Interviewer: The site on this target, a 2'-5' RNA ligase superfamily protein from Microlunatus, combines largely nonpolar strands, a helix and loops bearing positive charges. How does a minibinder cover the greasy surface while accommodating the polar groups around it?

The target sequence is: MVHSIELLLDDEAEAAIRRQWRLLADAGLPSEHRPPQGGGPRRPHVTLVAAEQIPAQIATGLGPVVSEALPIPLVIGVPMVFGTAKVGRPGLILVRQVHPTVPLLELQQQVRRNSPPAVDDHFNAGRWAPHVTLAHRLRPDQISVALQLLARTGASNGAPREIEAQAVGCRWWQGDVKQARNLV

The starting binder, 67 residues long, is: MDKELVRRAIEEVSKRYNARKHTILFIGENFALILFESASGDPDDDFVVNLILYADGRLVILKFPPD

A model of the two together, with the target as the first chain:
């Protein structure tokens, strides 16, 4: 259970990602559309930092920092797969890459500098791969099906279309109490 | 994605990490995903590789779990 600072997308980009969530769910695949047991409100987002806990004073203090940088243009690009690749085990995570532009990388660094230690090294400078999550807990066979399904939504059979988006909001996610609070 | 580019990437990864078997899970225009099974035979040593081809022609290889 973690706390995170998350960028929120413009309405059209959010709707586009939610359509992909529903596409996966309608095919019987794991999806963010079907929240885990006891999950809070789910929204497409870009996680800037995740920590074991973020004190409320620190989280609310990040609002002005992020507000000065928004809106930020985003490009949601190719799929990527994270996680554990054990055969027969549901350990893979399917995401969409967000292009790591200079303004986005600089904002992430500023937020990280003003946040408690991150839960893992992925949030360190030079290692952060910005993304929007589509699904957790996929087996390798399910990943193959999911990727083929997403590829059919593109202009050519090979990748889903890039989505030109804007980051327009920011929230503090409190995983321990399953609550989100808008900061921007 | 060019099949020869994917083949060369698979050879490079297989040699670097001593993989005994690979399975191509997906090949698209600018993205490919390959599952590798380690020569150790231990499923905990298996990994996935993302191949990302950027518009400028650069190929990026991302392994998970990372080293």
């Amino acid at each position: 259970m973690v706390h995170s600072i998350e960028l929120l997308l413009d309405d059209e980009a959010e709707a586009a990602i939610r359509r992909q969530w529903r596409l996966l769910a309608d095919a019987g695949l794991p999806s963010e559309h079907r929240p885990p047991q006891g999950g809070g409100p789910r929204r497409p987002h870009v996680t800037l930092v995740a920590a074991e806990q973020i004190p409320a004073q620190i989280a609310t203090g990040l609002g002005p920092v992020v507000s000065e940088a928004l809106p930020i243009p985003l490009v949601i690009g190719v799929p990527m797969v994270f996680g554990t690749a054990k055969v027969g085990r549901p350990g893979l995570i399917l995401v969409r890459q967000v292009h790591p532009t200079v303004p986005l990388l600089e904002l992430q660094q500023q937020v990280r500098r003003n946040s408690p230690p991150a839960v893992d090294d992925h949030f360190n400078a030079g290692r952060w791969a910005p993304h929007v999550t589509l699904a957790h807990r996929l087996r390798p066979d399910q990943i193959s099906v999911a990727l083929q399904l997403l590829a059919r939504t593109g202009a050519s059979n090979g990748a889903p279309r890039e989505i030109e988006a804007q980051a327009v909001g920011c929230r503090w996610w409190q995983g321990d109490v399953k609550q989100a609070r808008n900061l921007v | 994605m060019d099949k020869e580019l994917v083949r060369r990437a698979i050879e490079e990864v297989s040699k670097r990490y001593n993989a005994r078997k690979h399975t191509i899970l997906f090949i698209g225009e600018n993205f490919a995903l390959i599952l590798f099974e380690s020569a150790s035979g231990d499923p905990d040593d298996d990994f996935v590789v993302n191949l990302i081809l950027y518009a400028d022609g650069r190929l990026v290889i991302l392994k998970f779990p990372p080293d």

Designer: It starts by laying its own strands across the site. All structures and outcomes here come from a prediction model, so real binding may differ. Each design is compared with the baseline, the best one so far.

Interviewer: Take L to E at position 33. On the binder's second strand, L33 rests against the target's V81 and L147.

Designer: The design is expected to be a much weaker binder, so leucine stays. The model finds no reliable placement for it. Glutamate probably pays heavily for giving up water between nonpolar side chains that cannot balance its charge.

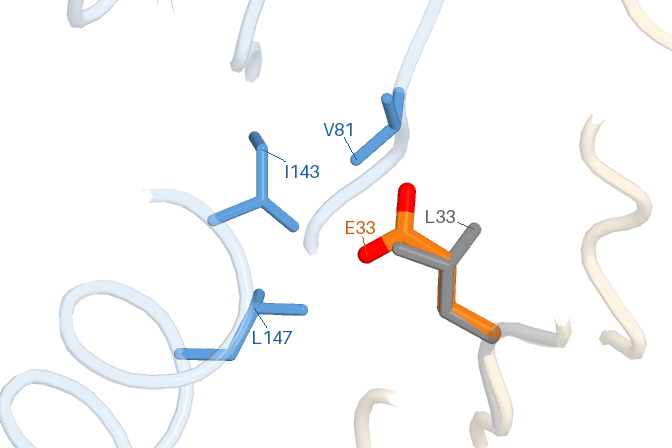
L to E at binder position 33 near target V81, I143 and L147, overlaid on the earlier pose, with the old side chain gray, the new one orange and target residues blue, as in all close-ups. These views use one predicted model apiece and draw its polar contacts as dashes; the discussion ignores those that don't recur across predictions.

Interviewer: What about N to F at position 50? N50, on the third strand, hydrogen bonds to the backbone of target V81.

Designer: A far weaker binder is expected, and asparagine is kept. The predicted pose becomes uncertain. A phenyl ring cannot supply that hydrogen bond and may be too bulky for the space.

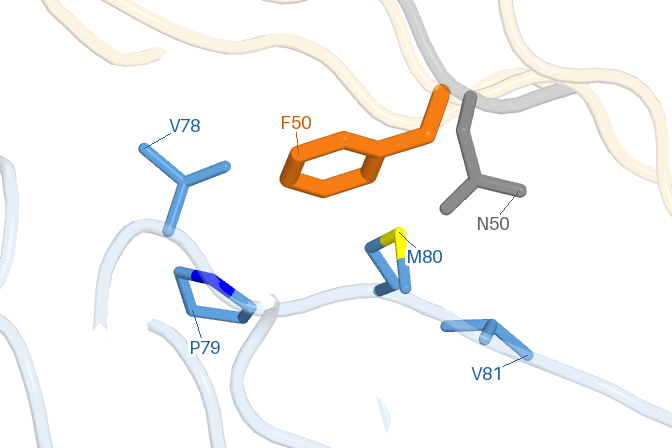
N to F at binder position 50, with target V78, P79, M80 and V81.

Interviewer: On the same strand, I52 contacts target V78 and M80. What does I to A at position 52 do?

Designer: It is expected to make a weaker binder, and the baseline stands. Again there is no dependable pose. Alanine presumably cannot fill the space that isoleucine occupies.

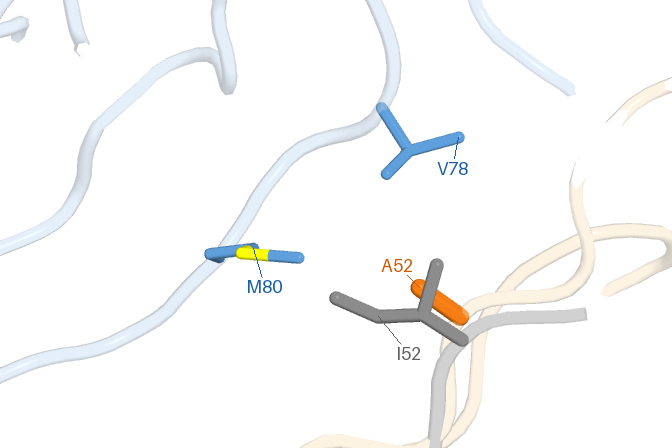
I to A at binder position 52, with target V78 and M80.

Interviewer: And I to W at position 52, against the same V78 and M80?

Designer: This is also expected to be a weaker binder, so isoleucine remains. The pose shifts, and tryptophan meets target V78, P79 and A159 but leaves M80. The binder's tail gains contacts, while its F31 loses target P79 and M80 and its F26 loses A151. The large ring seems to be accommodated at the expense of neighbouring packing.

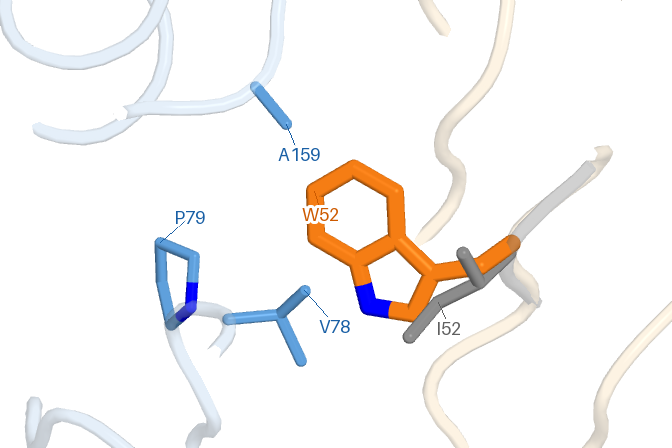
I to W at binder position 52, with target V78, P79 and A159 and the old binder overlaid on the new pose.

Interviewer: In that tail, P66 only grazes target H122. How does P to R at position 66 fare?

Designer: It is expected to be a much stronger binder and becomes the baseline. R66 lies against target H122 and R127 and hydrogen bonds to the backbone of R127. Arginine offers reach and hydrogen bond donors that proline lacks, which probably outweighs bringing like charges together.

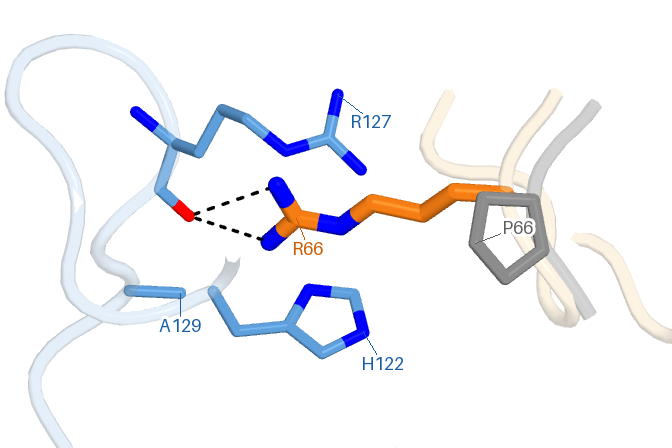
P to R at binder position 66, with target H122, R127 and A129.

Interviewer: Nearby, the binder's loop residue F64 sits against target F82. What follows from F to M at position 64?

Designer: The expectation is a much weaker binder, so phenylalanine is retained. Methionine still reaches F82, but the pose moves: binder F26 loses target A151, L35 loses P140 and R66 loses H122. A flat, rigid ring may position the binder in a way that a flexible chain cannot.

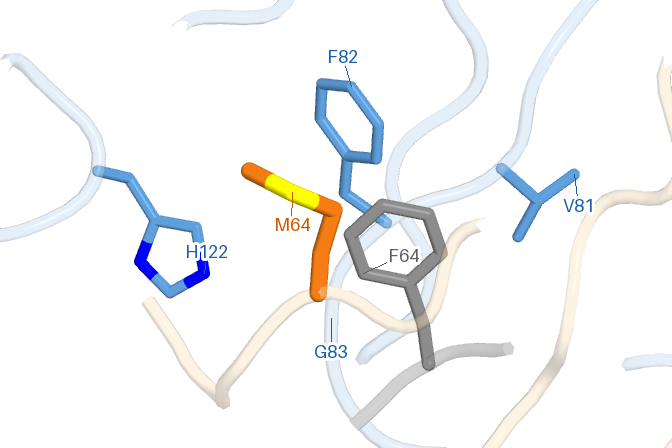
F to M at binder position 64, with target V81, F82, G83 and H122.

Interviewer: Consider F to Y at position 31. In the baseline, this second-strand residue covers target P79, M80 and L147.

Designer: That design is expected to be a stronger binder, and it takes over as the baseline, carrying R66 with it. Y31 holds those contacts and also reaches V78. No hydrogen bond to the target appears for the hydroxyl, so fuller packing is the likelier explanation.

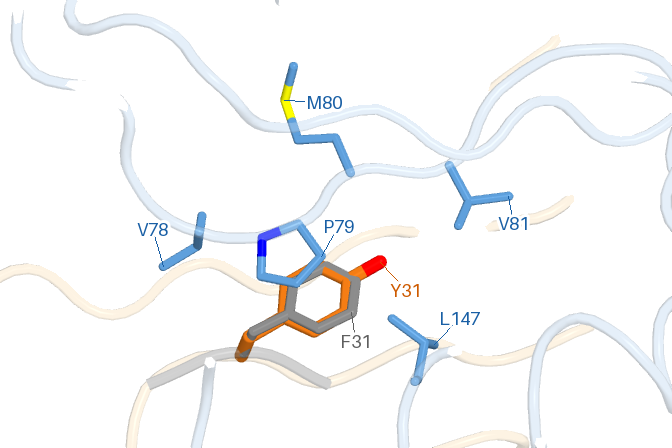
F to Y at binder position 31, with target V78, P79, M80, V81 and L147.

Interviewer: On the first strand, L25 touches the target's helix at P140, and its backbone hydrogen bonds to S144. What about L to V at position 25?

Designer: A weaker binder is expected, and the substitution is dropped. Valine keeps the hydrogen bond but rests on S144 instead of P140, while binder F26 loses target A151. The shorter side chain, branched close to the backbone, apparently fails to reach the proline.

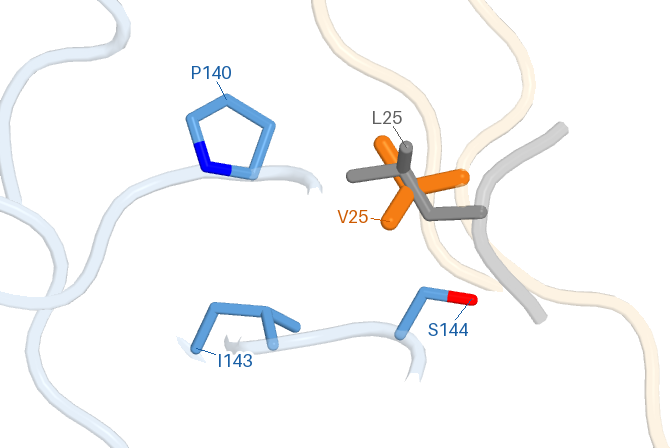
L to V at binder position 25, with target P140, I143 and S144.

Interviewer: And L to I at position 25, with the same P140 and S144 contacts at stake?

Designer: It too is expected to be a weaker binder, leaving leucine in place. Isoleucine keeps the hydrogen bond and trades P140 for S144, as valine does, and binder L35 loses target A85. Since isoleucine and leucine are isomers, this suggests that the position of the branch matters more than volume.

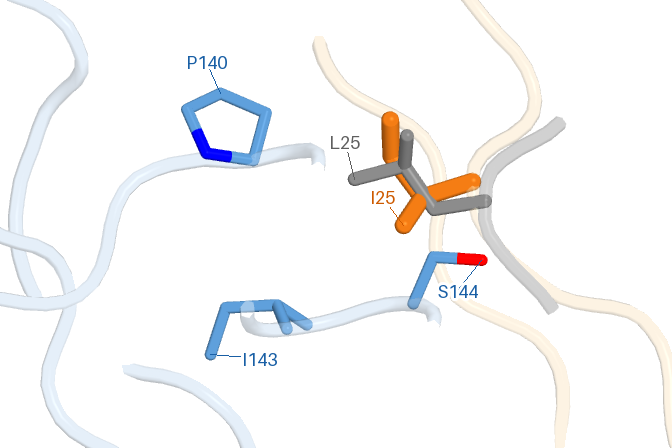
L to I at binder position 25, with target P140, I143 and S144.

Interviewer: Back at I52, which meets target V78 and M80, what happens with I to V at position 52?

Designer: The result is expected to be a far weaker binder, so the baseline is unchanged. Valine touches V78 but misses M80. Elsewhere, binder F26 gains target G158 and L35 loses A85. Together with alanine and tryptophan, this suggests a close fit to M80 matters. The contacts do not explain why valine costs more than alanine does on its earlier baseline.

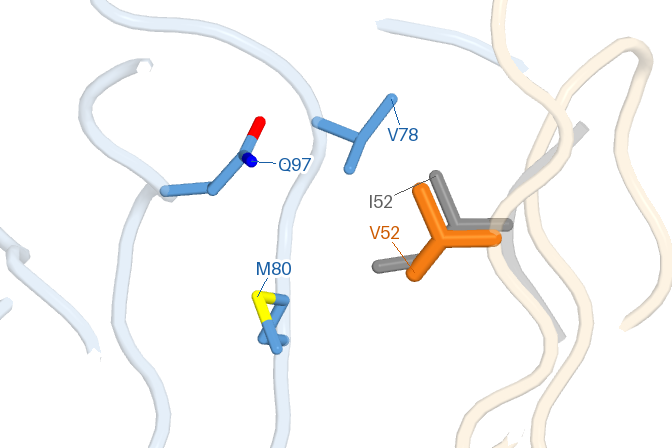
I to V at binder position 52, with target V78, M80 and Q97.

Interviewer: With Y31 now present, what about F to M at position 64, again replacing the ring beside target F82?

Designer: Once more it is expected to be a much weaker binder and is set aside. This time the model cannot place the binder with confidence. Both backgrounds suggest that nonpolar character alone is insufficient here.

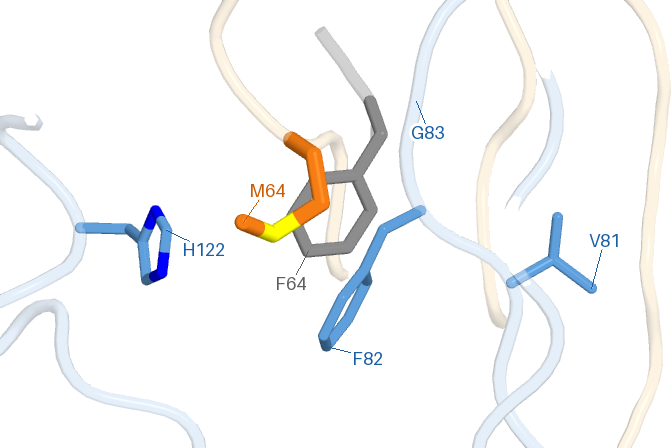
F to M at binder position 64, with target V81, F82, G83 and H122.

Interviewer: Take L to E at position 25, where leucine has its P140 contact and its backbone bond to S144.

Designer: Here a far weaker binder is expected, and leucine stays. Glutamate makes no consistent contact with the target, even through its backbone. The charged group probably prefers water to this helix face, whereas valine and isoleucine at least preserve the hydrogen bond.

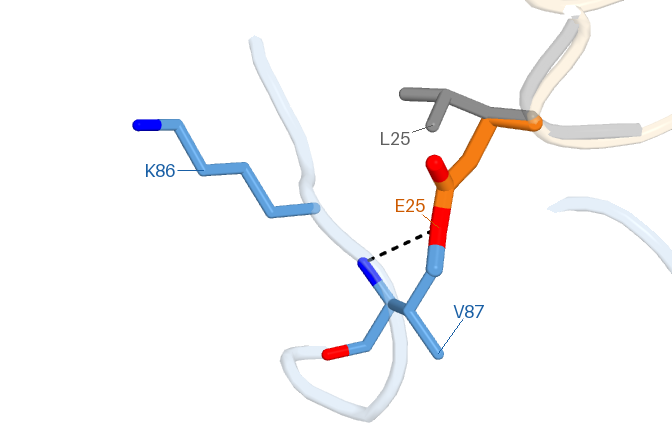
L to E at binder position 25, with target K86 and V87 and the old binder overlaid on the new pose.

Interviewer: G28, in the loop after the first strand, just brushes target N157 and G158. What does G to L at position 28 bring?

Designer: It is expected to give a much weaker binder, so glycine is kept. Leucine finds no lasting contact, and the pose shifts, taking binder L25 off target P140 and F26 off Q148 and A151. Glycine may allow a backbone turn, or a close approach, that leucine obstructs.

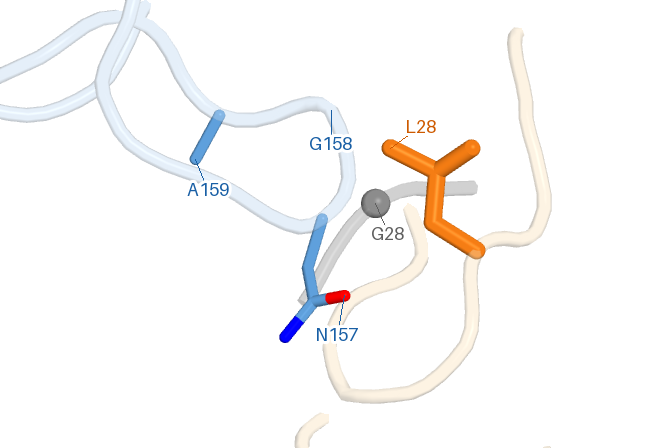
G to L at binder position 28, with target N157, G158 and A159.

Interviewer: What about F to Y at position 26 together with E to Q at position 29? First-strand F26 lies on target L147, Q148 and A151, and loop residue E29 hydrogen bonds to target S156.

Designer: The pair is expected to yield a weaker binder, and neither is carried forward. Y26 keeps L147 and Q148 but loses A151, while Q29 has no stable partner. Either loss could matter, and the two substitutions cannot be judged separately.

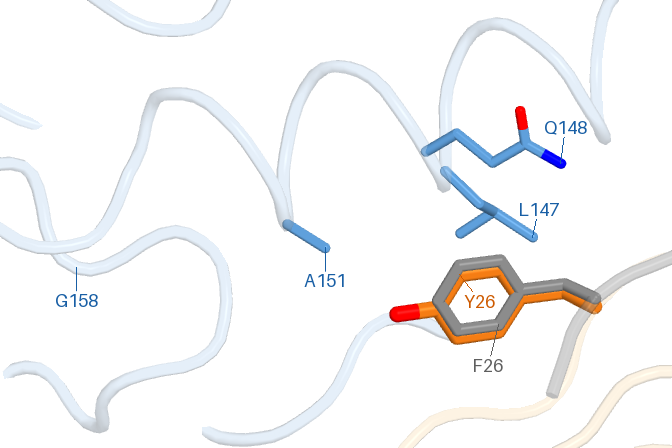
F to Y at binder position 26, with target L147, Q148, A151 and G158.

Interviewer: Consider R to K at position 16 with N to D at position 30. R16, on the binder's helix, has no regular target contact, and loop residue N30 skims target V78 and A159.

Designer: This design is expected to be a stronger binder and becomes the baseline. K16 makes no regular contact either, and D30 only grazes V78. Elsewhere, binder V48 gains target L92, F64 gains A129, and D44 rests against K86 but loses its salt bridge. L35 loses A85, and R66's charge is no longer close to that of R127. These scattered changes do not clearly explain the gain, and neither substitution can be credited alone.

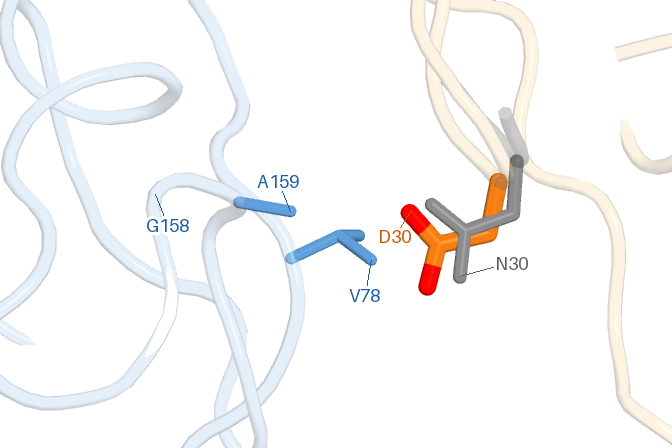
N to D at binder position 30, with target V78, G158 and A159.

Interviewer: Which design comes out best overall?

Designer: That one, which combines K16, D30, Y31 and R66. It is expected to be a much stronger binder than the start, and its interface is predicted with confidence.

Its sequence is: MDKELVRRAIEEVSKKYNARKHTILFIGEDYALILFESASGDPDDDFVVNLILYADGRLVILKFPRD

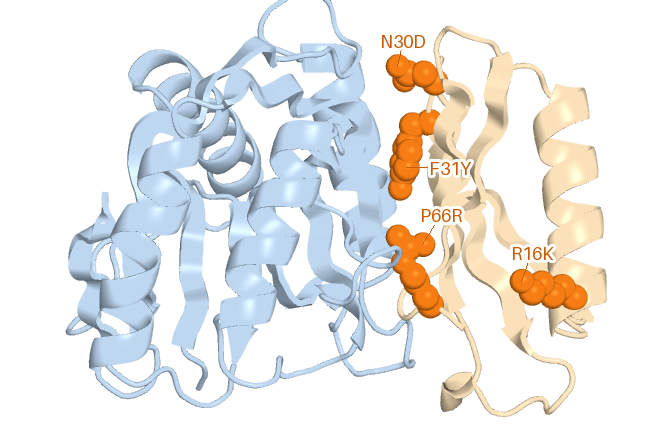
The final complex, with the target pale blue, the binder pale orange and the side chains that differ from the start as orange spheres.

Interviewer: So what does this target want from a binder?

Designer: The predictions favor closely fitted nonpolar side chains at the centre: L33 against target V81 and L147, I52 against V78 and M80, and Y31 across V78, P79, M80 and L147. Along the target's helix they favor L25 on P140, with F26 covering L147, Q148 and A151. They also favor an aromatic ring at position 64 beside target F82.

Polar groups seem most useful where they have a partner, as with binder N50 and the target's V81 backbone, or R66 and its R127 backbone. Binder Y54 also hydrogen bonds to target Q97, though no substitution tests it. The predictions argue against glutamate at 25 or 33, a bulky ring at 50, and leucine in place of the glycine at 28. Even modest swaps are predicted to weaken binding at 25, 52 and 64, so shape appears to count as much as nonpolar character.